Reading a Binder Interface One Replacement at a Time: A Nucleotidyltransferase Domain

The target is a nucleotidyltransferase domain-containing protein from Eubacteriales, and the sequence used here may be only one domain of it. Enzymes of this family typically transfer a nucleotide onto another molecule.

Target sequence: MINWRLKMSLEDVDLEAGILSDLQKLAAKFHLKELIIFGSRADGTASDVSDVDLAVKGYGSPMVRADFEEAVKNLPVLLMFDIVDYDSILVSDVLRKEIDEKGILLYQNTF

The site has two characters. One part is rich in acid: Asp43, Asp51, Asp53 and Asp82 lie near one another, with the polar Ser40 and Thr45 close by and the aromatic Phe38 at the edge. The other part is greasier, built from Ile89, Val91, Val94 and Leu95, with Ser88 and Ser92 among them and Glu98 further along the same helix as Val94 and Leu95.

The binder is a minibinder of 68 residues that meets this site with two helices.

Starting binder sequence: PSEIEINKAIMEALAPIIAIYADLFLSAQASGSPDKNGHLHTLKDLVKAYLKAKEGLEEAEEEERRNQ

In the starting model, Ala22, Phe25 and Leu26 on the binder's helix 1 rest against target Val94, and Gln29 hydrogen bonds to Glu98. Helix 2 does more. Its Lys36, Lys44 and Lys48 form salt bridges with the target's aspartates, Asn37 hydrogen bonds to Thr45, Val47 and Tyr50 cover the greasy part, Leu51 sits on Ser88, and Glu55 pairs with Arg65. Binder Asp45 is less comfortable, lying near Asp82 with the same charge.

Every structure and every outcome below is computed; no measured affinity stands behind any of them. Each mutant is compared with the incumbent, the best design so far, and takes its place only if it is predicted to bind better.

Relative to the incumbent, is the Asn37Trp mutant a tighter or a looser binder of the target? Looser, according to the prediction, so the incumbent stays. Asn37, on binder helix 2, hydrogen bonds to target Thr45. The mutant's modelled pose is too uncertain to show what Trp37 would touch. A plausible reason is that a large, mostly nonpolar side chain is a poor match for the polar surroundings of Ser40, Asp43 and Thr45.

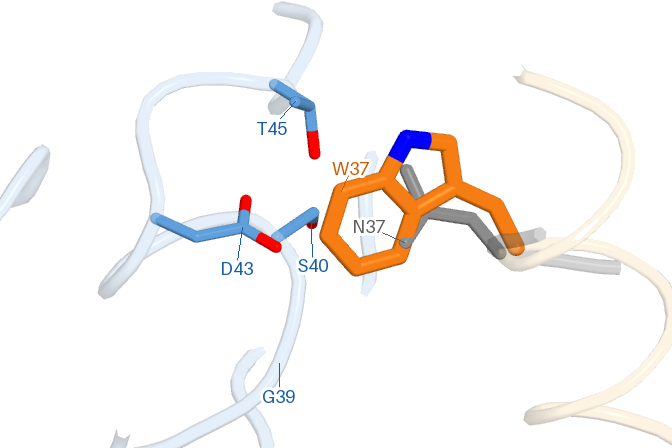
Asn37Trp laid onto the earlier design's pose, with the old side chain in gray, the new one in orange, and target Gly39, Ser40, Asp43 and Thr45 in blue. The close-ups each come from a single predicted structure, whose polar contacts are dashed; the discussion ignores those that don't recur across predictions.

Is the double replacement Asn37Ile + Leu43Val beneficial, detrimental or neutral? Detrimental, the prediction says, and the incumbent is kept. Asn37 again starts from its hydrogen bond to Thr45, while Leu43, also on helix 2, only grazes target Ser92, Val94 and Leu95. No trustworthy pose shows the new contacts. Isoleucine cannot make the side-chain hydrogen bond that asparagine can, and valine is shorter than leucine, but the replacements came together and the loss can't be divided between them.

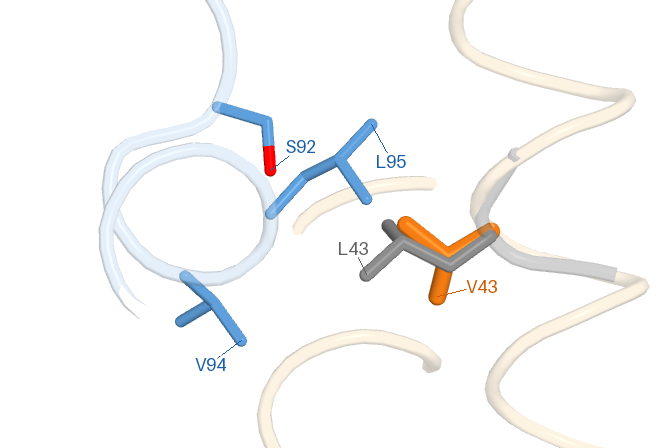
Leu43Val laid onto the earlier design's pose, near target Ser92, Val94 and Leu95.

If Ala22Gly were made, would the binder lose its grip on the target? No, its grip is predicted to tighten, and by a large margin. Ala22, on helix 1, packs against target Val94; Gly22 has no side chain and only brushes it. Elsewhere, binder Ile18 now packs on Ser92 and Leu43 on Leu95. Perhaps the smaller residue leaves room for its neighbors to settle against the target. This mutant becomes the incumbent, and Gly22 is carried forward.

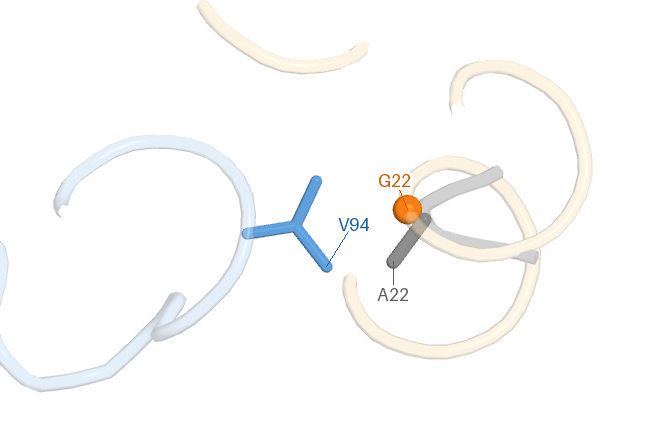
Ala22Gly beside target Val94.

Is Tyr50Glu a gain-of-affinity replacement? No, it is predicted to reduce affinity, and the incumbent with Gly22 remains. Tyr50, on helix 2, lies against target Val91. Glu50 leaves that contact and makes only a slight one with Leu90. Ile18 also loses Val91 and Ser92, and Val47 loses Val91, though Leu43 gains packing on Val94. The likely reason is simple: a charged side chain suits a nonpolar surface less well than an aromatic one.

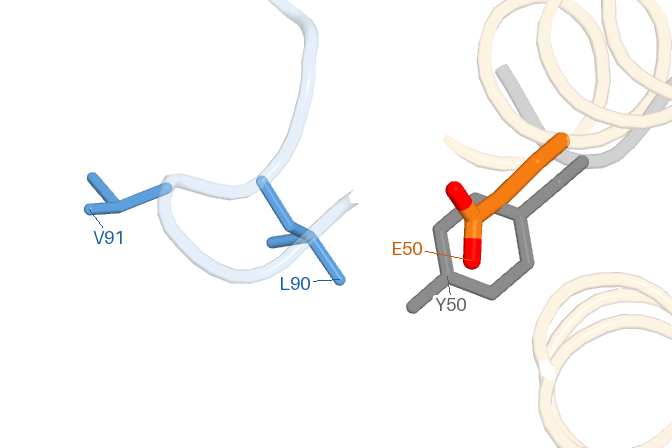
Tyr50Glu near target Leu90 and Val91.

Suppose the incumbent, now carrying Gly22, acquires Asn37Trp: which direction would binding move? Downward, and by a lot, in the prediction, so nothing is carried forward. The replacement is the one seen before on the starting design, and the hydrogen bond from Asn37 to target Thr45 is again what it puts at risk. The model again gives no dependable pose. The same mismatch of a bulky side chain with a polar spot may apply, but the contacts do not explain why the loss is larger on this background.

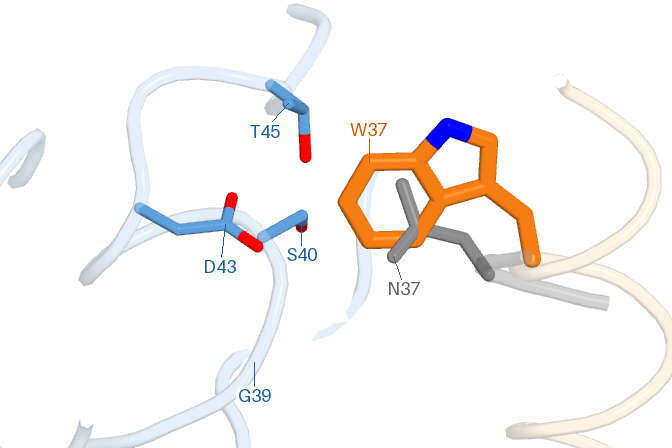
Asn37Trp laid onto the earlier design's pose, near target Gly39, Ser40, Asp43 and Thr45.

Does the Leu51Ala mutant bind the target more tightly than the incumbent? Yes, it is predicted to bind more tightly, a plain gain. Leu51, on helix 2, packs on target Ser88, while the smaller Ala51 scarcely reaches it. Leucine's greasy bulk probably earns little against a small polar serine, which would make it cheap to trim. That does not account for an actual improvement, and the contacts offer no further explanation. The new incumbent carries Gly22 and Ala51.

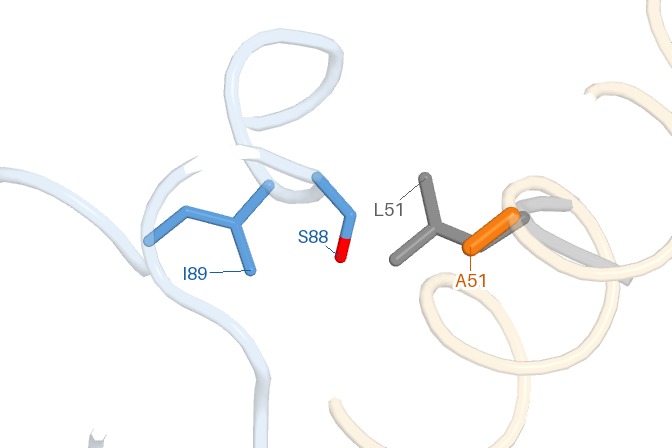
Leu51Ala near target Ser88 and Ile89.

With His41Ile + Leu43Arg, is the mutant a tighter or a looser binder than the incumbent? Much looser, by prediction, and the incumbent holds its place. Both residues are on helix 2. His41 lightly touches target Asp51 and Asp82, and Leu43 packs on Leu95. The mutant's pose is too unsure to read. Both replacements seem to run against their surroundings, with a nonpolar side chain put near acids and a charged one near a leucine, but the pair does not reveal which matters more.

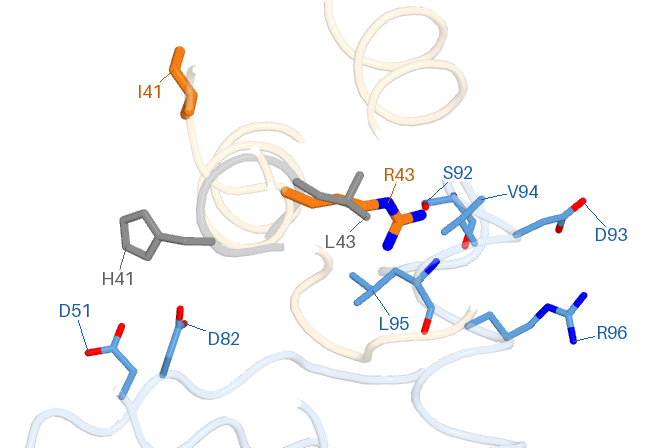
His41Ile and Leu43Arg laid onto the earlier design's pose, near target Asp51, Asp82, Ser92, Asp93, Val94, Leu95 and Arg96.

On the incumbent with Gly22 and Ala51, is Asn37Trp beneficial, detrimental or neutral? Neutral, in this prediction, so Asn37 is retained. This time the pose can be read. Trp37 keeps the hydrogen bond to target Thr45 and also packs on Gly39, Ser40 and Asp43. The extra packing brings no predicted benefit, perhaps because these neighbors are mostly small or polar and offer little to a large aromatic ring. The outcome for this replacement clearly depends on the rest of the binder, or on how surely the complex can be modelled.

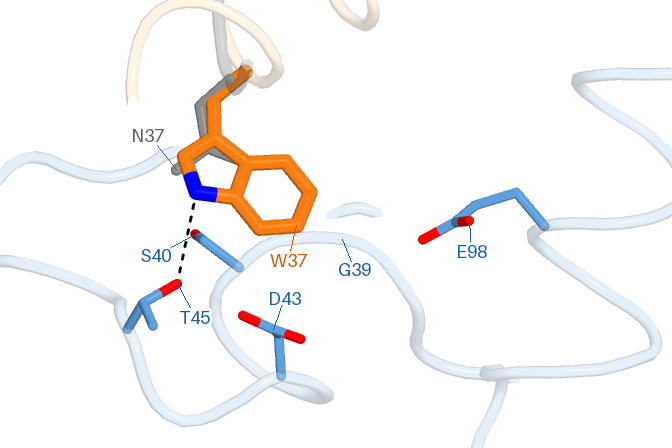
Asn37Trp near target Gly39, Ser40, Asp43, Thr45 and Glu98.

If Tyr50Glu were made on this same incumbent, would the binder lose its grip? Yes, its grip is predicted to loosen, and Tyr50 stays. Tyr50 packs on target Val91; Glu50 packs on Leu90 instead and comes close to Asp93, which has the same negative charge. Binder Lys54 gains packing on Leu90, but Ile18 again loses Val91 and Ser92, and Val47 loses Val91. Repulsion from Asp93 may add to the poor match between a carboxylate and this greasy area.

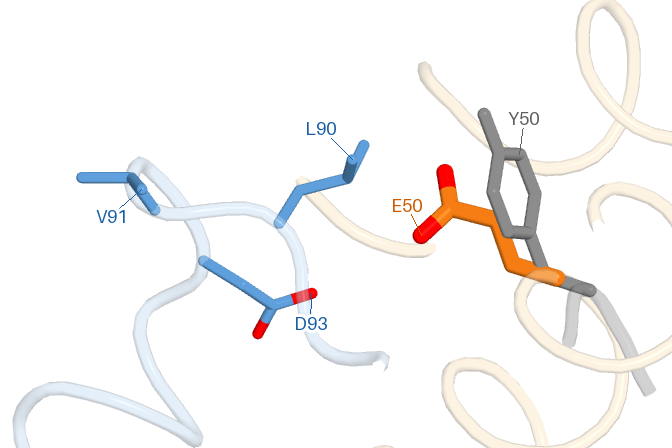
Tyr50Glu near target Leu90, Val91 and Asp93.

Is Asn37Leu a gain-of-affinity replacement? No, it is predicted to reduce affinity, so the incumbent is unchanged. Asn37's hydrogen bond to target Thr45 disappears, and Leu37 packs on Ser40 instead. A nonpolar side chain against a polar serine is probably a weak exchange. Unlike Trp37 in its readable pose, Leu37 has no polar group in its side chain with which to keep hold of Thr45.

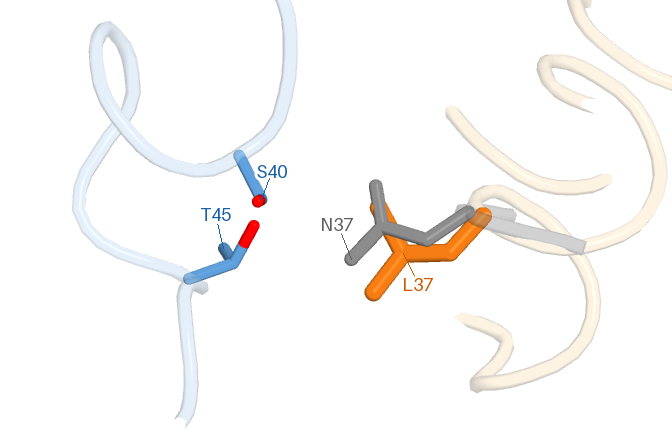
Asn37Leu near target Ser40 and Thr45.

In a hypothetical where the incumbent acquires Asp23Asn, which way would binding move? Probably nowhere; the prediction is flat, and Asp23 is kept. This residue is on helix 1 and has no steady contact with the target, either as aspartate or as asparagine. The replacement removes a negative charge while hardly changing the size, and with no target residue nearby, little effect is what one would expect.

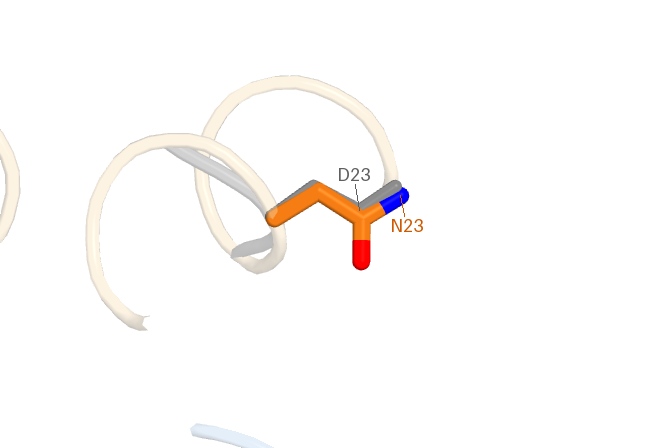
Asp23Asn, with no target residue close enough to be drawn.

Does the Lys44Arg mutant bind more tightly than the incumbent? No, binding is predicted to be essentially unchanged, and Lys44 stays for now. On helix 2, Lys44 forms salt bridges with target Asp53 and Asp82 and packs on both, as well as on Phe38 and Leu95. Arg44 reaches Asp51 as well as the other acids, but packs only on Asp82. His41 gains a hydrogen bond to Asp53, while Ile18 loses Ser92. Because both side chains are positively charged, either can serve this acidic pocket, which may be why the result is level.

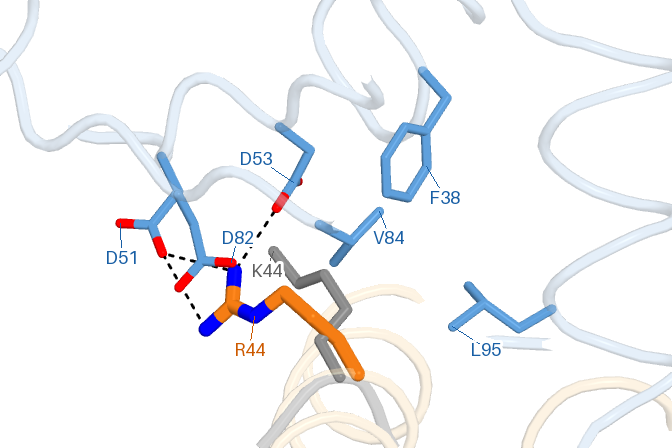
Lys44Arg near target Phe38, Asp51, Asp53, Asp82, Val84 and Leu95.

Now take Asn37Asp + Lys44Arg together: is this mutant tighter or looser than the incumbent? Tighter, by prediction, and it becomes the new incumbent. Asp37 gives up the hydrogen bond to target Thr45 and lies only lightly against Ser40 and Thr45. Arg44 bridges to Asp51, Asp53 and Asp82 and packs on Asp82 and Val84, while His41 packs on Asp51 and hydrogen bonds to Asp53. Arg44 alone was level, so the gain needs Asp37, whether by itself or in partnership with Arg44. The contacts do not say why. The incumbent now carries Gly22, Asp37, Arg44 and Ala51.

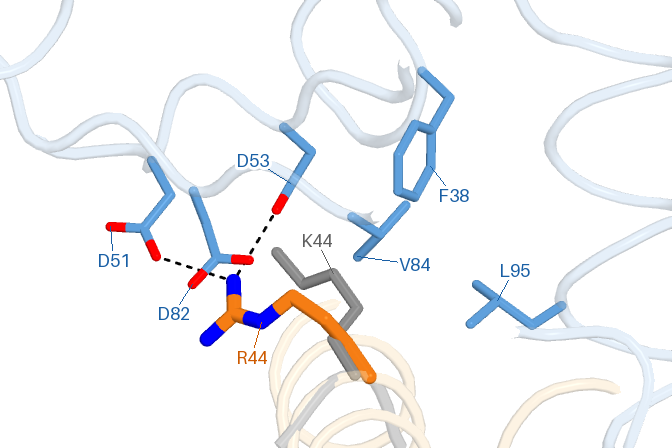
Lys44Arg, from the mutant that also carries Asn37Asp, near target Phe38, Asp51, Asp53, Asp82, Val84 and Leu95.

Is Tyr50Val beneficial, detrimental or neutral? Detrimental, the prediction says, so Tyr50 stays. Tyr50 packs on target Val91, and Val50 is left with only a slight touch. Valine is nonpolar, so the character is suitable, but it is much smaller than tyrosine. Lost size is the likely problem here, where lost greasiness was the likely one with glutamate.

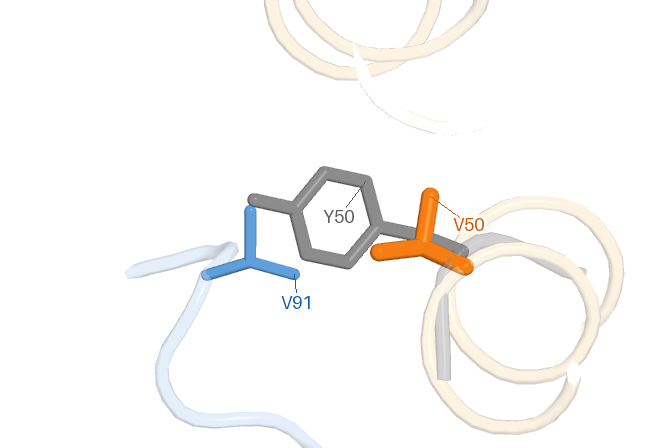
Tyr50Val near target Val91.

If Asp37Ala + Leu40Val were made, would the binder lose its grip? Yes, its grip is predicted to loosen greatly, and the incumbent is untouched. Asp37 sits lightly by target Ser40 and Thr45, and Leu40, one helix turn along, packs on Phe38. The mutant's pose cannot be relied on. Valine is smaller than leucine and may cover Phe38 less well, but alanine also removes a charge at position 37, and this pair cannot separate the effects.

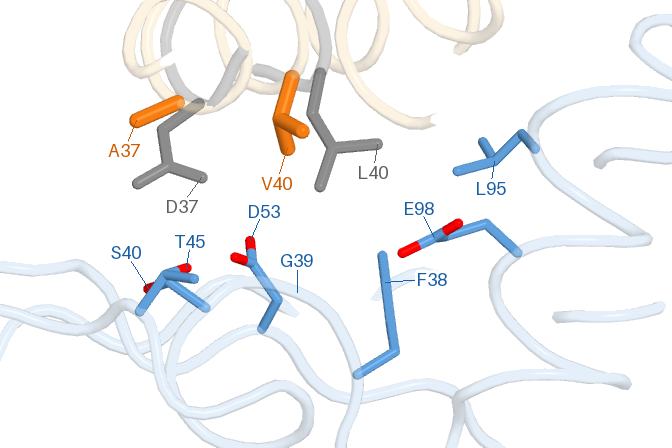
Asp37Ala and Leu40Val laid onto the earlier design's pose, near target Phe38, Gly39, Ser40, Thr45, Asp53, Leu95 and Glu98.

Is Lys36Glu + Leu40Phe a gain-of-affinity combination? No, it is predicted to reduce affinity severely, and the incumbent remains. Lys36, on helix 2, has a salt bridge to target Asp43 and a hydrogen bond to Thr45; Glu36 has no steady contact at all. Phe40 still packs on Phe38 and adds Gly39 and Asp53. Meanwhile His41 loses Asp51 and Asp53, and Lys48 loses its hydrogen bond to the backbone of Ile83. Reversing the charge beside Asp43 is a likely part of the cost, though Phe40's share is unknown.

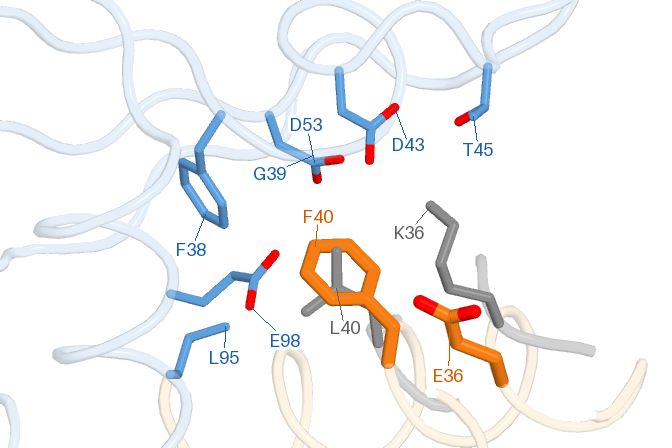
Lys36Glu and Leu40Phe near target Phe38, Gly39, Asp43, Thr45, Asp53, Leu95 and Glu98.

Were the incumbent to acquire Lys36Tyr + Arg44Phe, which direction would binding move? Steeply downward, in the prediction, so neither is kept. Tyr36 holds target Asp43 by a hydrogen bond in place of the salt bridge. Phe44 packs broadly, on Phe38, Asp53, Asp82, Val84 and Leu95, but Arg44's salt bridges are gone. Lys48 loses the backbone of Ile83, and Asp37 now lies near Asp53, like charge by like charge. Removing positive charge from an acidic site probably outweighs the added packing, although the pair leaves each share unclear.

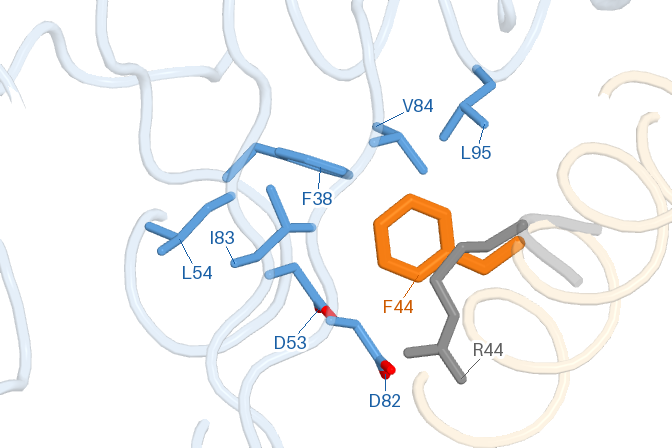
Arg44Phe near target Phe38, Asp53, Leu54, Asp82, Ile83, Val84 and Leu95.

Does the Leu40Ile mutant bind more tightly than the incumbent? No; binding is predicted to be much weaker, and Leu40 stays. Here the replacement stands alone, so the effect belongs to it. Leu40 packs on target Phe38, whereas Ile40 packs on Leu95 and Glu98. The two side chains are equally greasy and similar in size, so the difference in shape, with isoleucine branching closer to the helix, is the likely cause of the lost Phe38 contact.

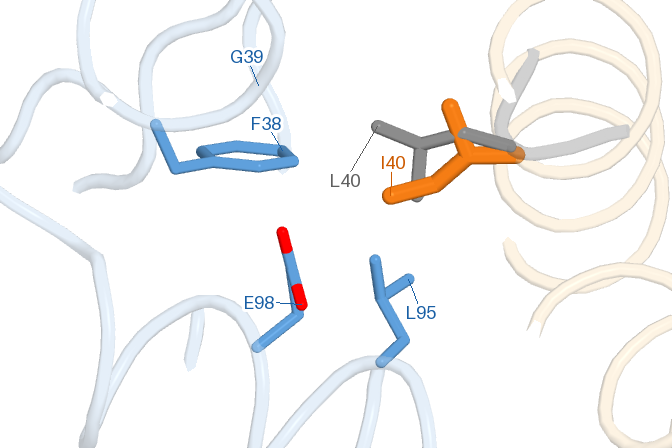
Leu40Ile near target Phe38, Gly39, Leu95 and Glu98.

With His41Tyr + Arg44Tyr, is the mutant a tighter or a looser binder than the incumbent? Far looser, by prediction, and the incumbent stands. His41 packs on target Asp51 and hydrogen bonds to Asp53, and Arg44 holds Asp51, Asp53 and Asp82 by salt bridges. No reliable pose shows what the tyrosines would do. Tyrosine can hydrogen bond but normally carries no positive charge, so losing Arg44's charge is a reasonable suspect, with His41's contribution unresolved.

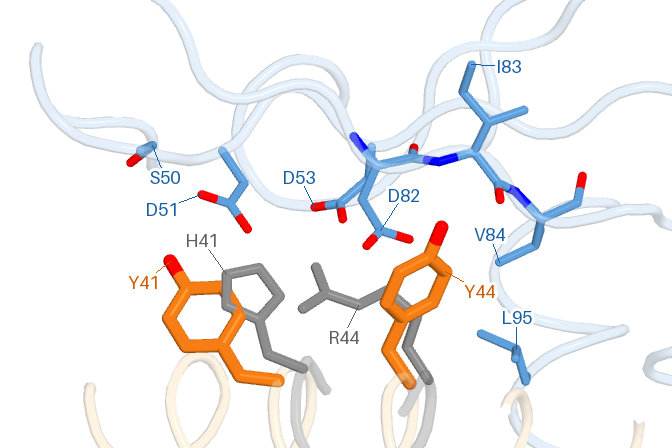
His41Tyr and Arg44Tyr laid onto the earlier design's pose, near target Ser50, Asp51, Asp53, Asp82, Ile83, Val84 and Leu95.

The overall best is therefore the incumbent carrying Ala22Gly, Asn37Asp, Lys44Arg and Leu51Ala, predicted to bind far better than the starting design.

Final binder sequence: PSEIEINKAIMEALAPIIAIYGDLFLSAQASGSPDKDGHLHTLRDLVKAYAKAKEGLEEAEEEERRNQ

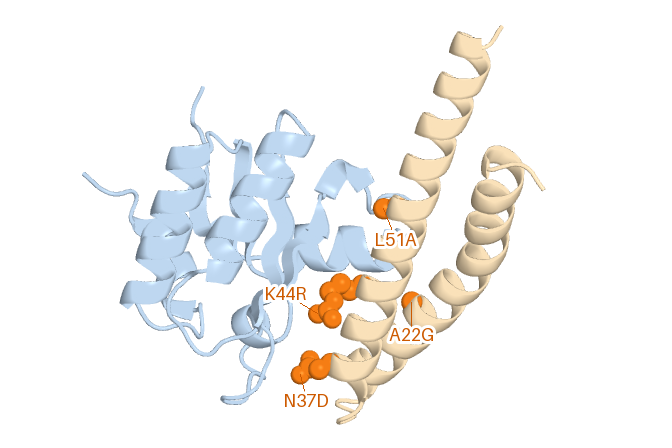
The whole final complex, with the target in pale blue, the binder in pale orange, and the side chains that differ from the start as orange spheres.

What does this target want from a binder? Above all, the predictions favor positive charge facing its aspartates. Position 44 accepts lysine or arginine about equally, while the aromatic replacements there fare badly, though always with a partner. Lys36 looks worth keeping beside Asp43 on the same uncertain footing. Lys48, never varied, serves Asp82 in the final model, and His41 adds polar contacts to Asp51 and Asp53.

The greasy contacts are particular about shape and size. Leucine at position 40 suits Phe38, and even isoleucine alone is predicted to cost a great deal. Tyrosine at position 50 suits Val91; glutamate brings the wrong character and valine too little bulk. Leu43, Val47, Ile18, Phe25 and Leu26 complete the nonpolar surface, although only Leu43 among them was varied, and never by itself.

Bulk is not welcome everywhere. The predictions favor glycine at position 22 and alanine at position 51, even though each touches the target less than the residue it replaces. At position 37 they favor aspartate alongside Arg44, while leucine is worse and tryptophan ranges from harmful to neutral with the background. The things to avoid are negative charge near Asp43 or on the Val91 surface, the loss of positive charge near Asp51, Asp53 and Asp82, and the assumption that more contact always means a better binder.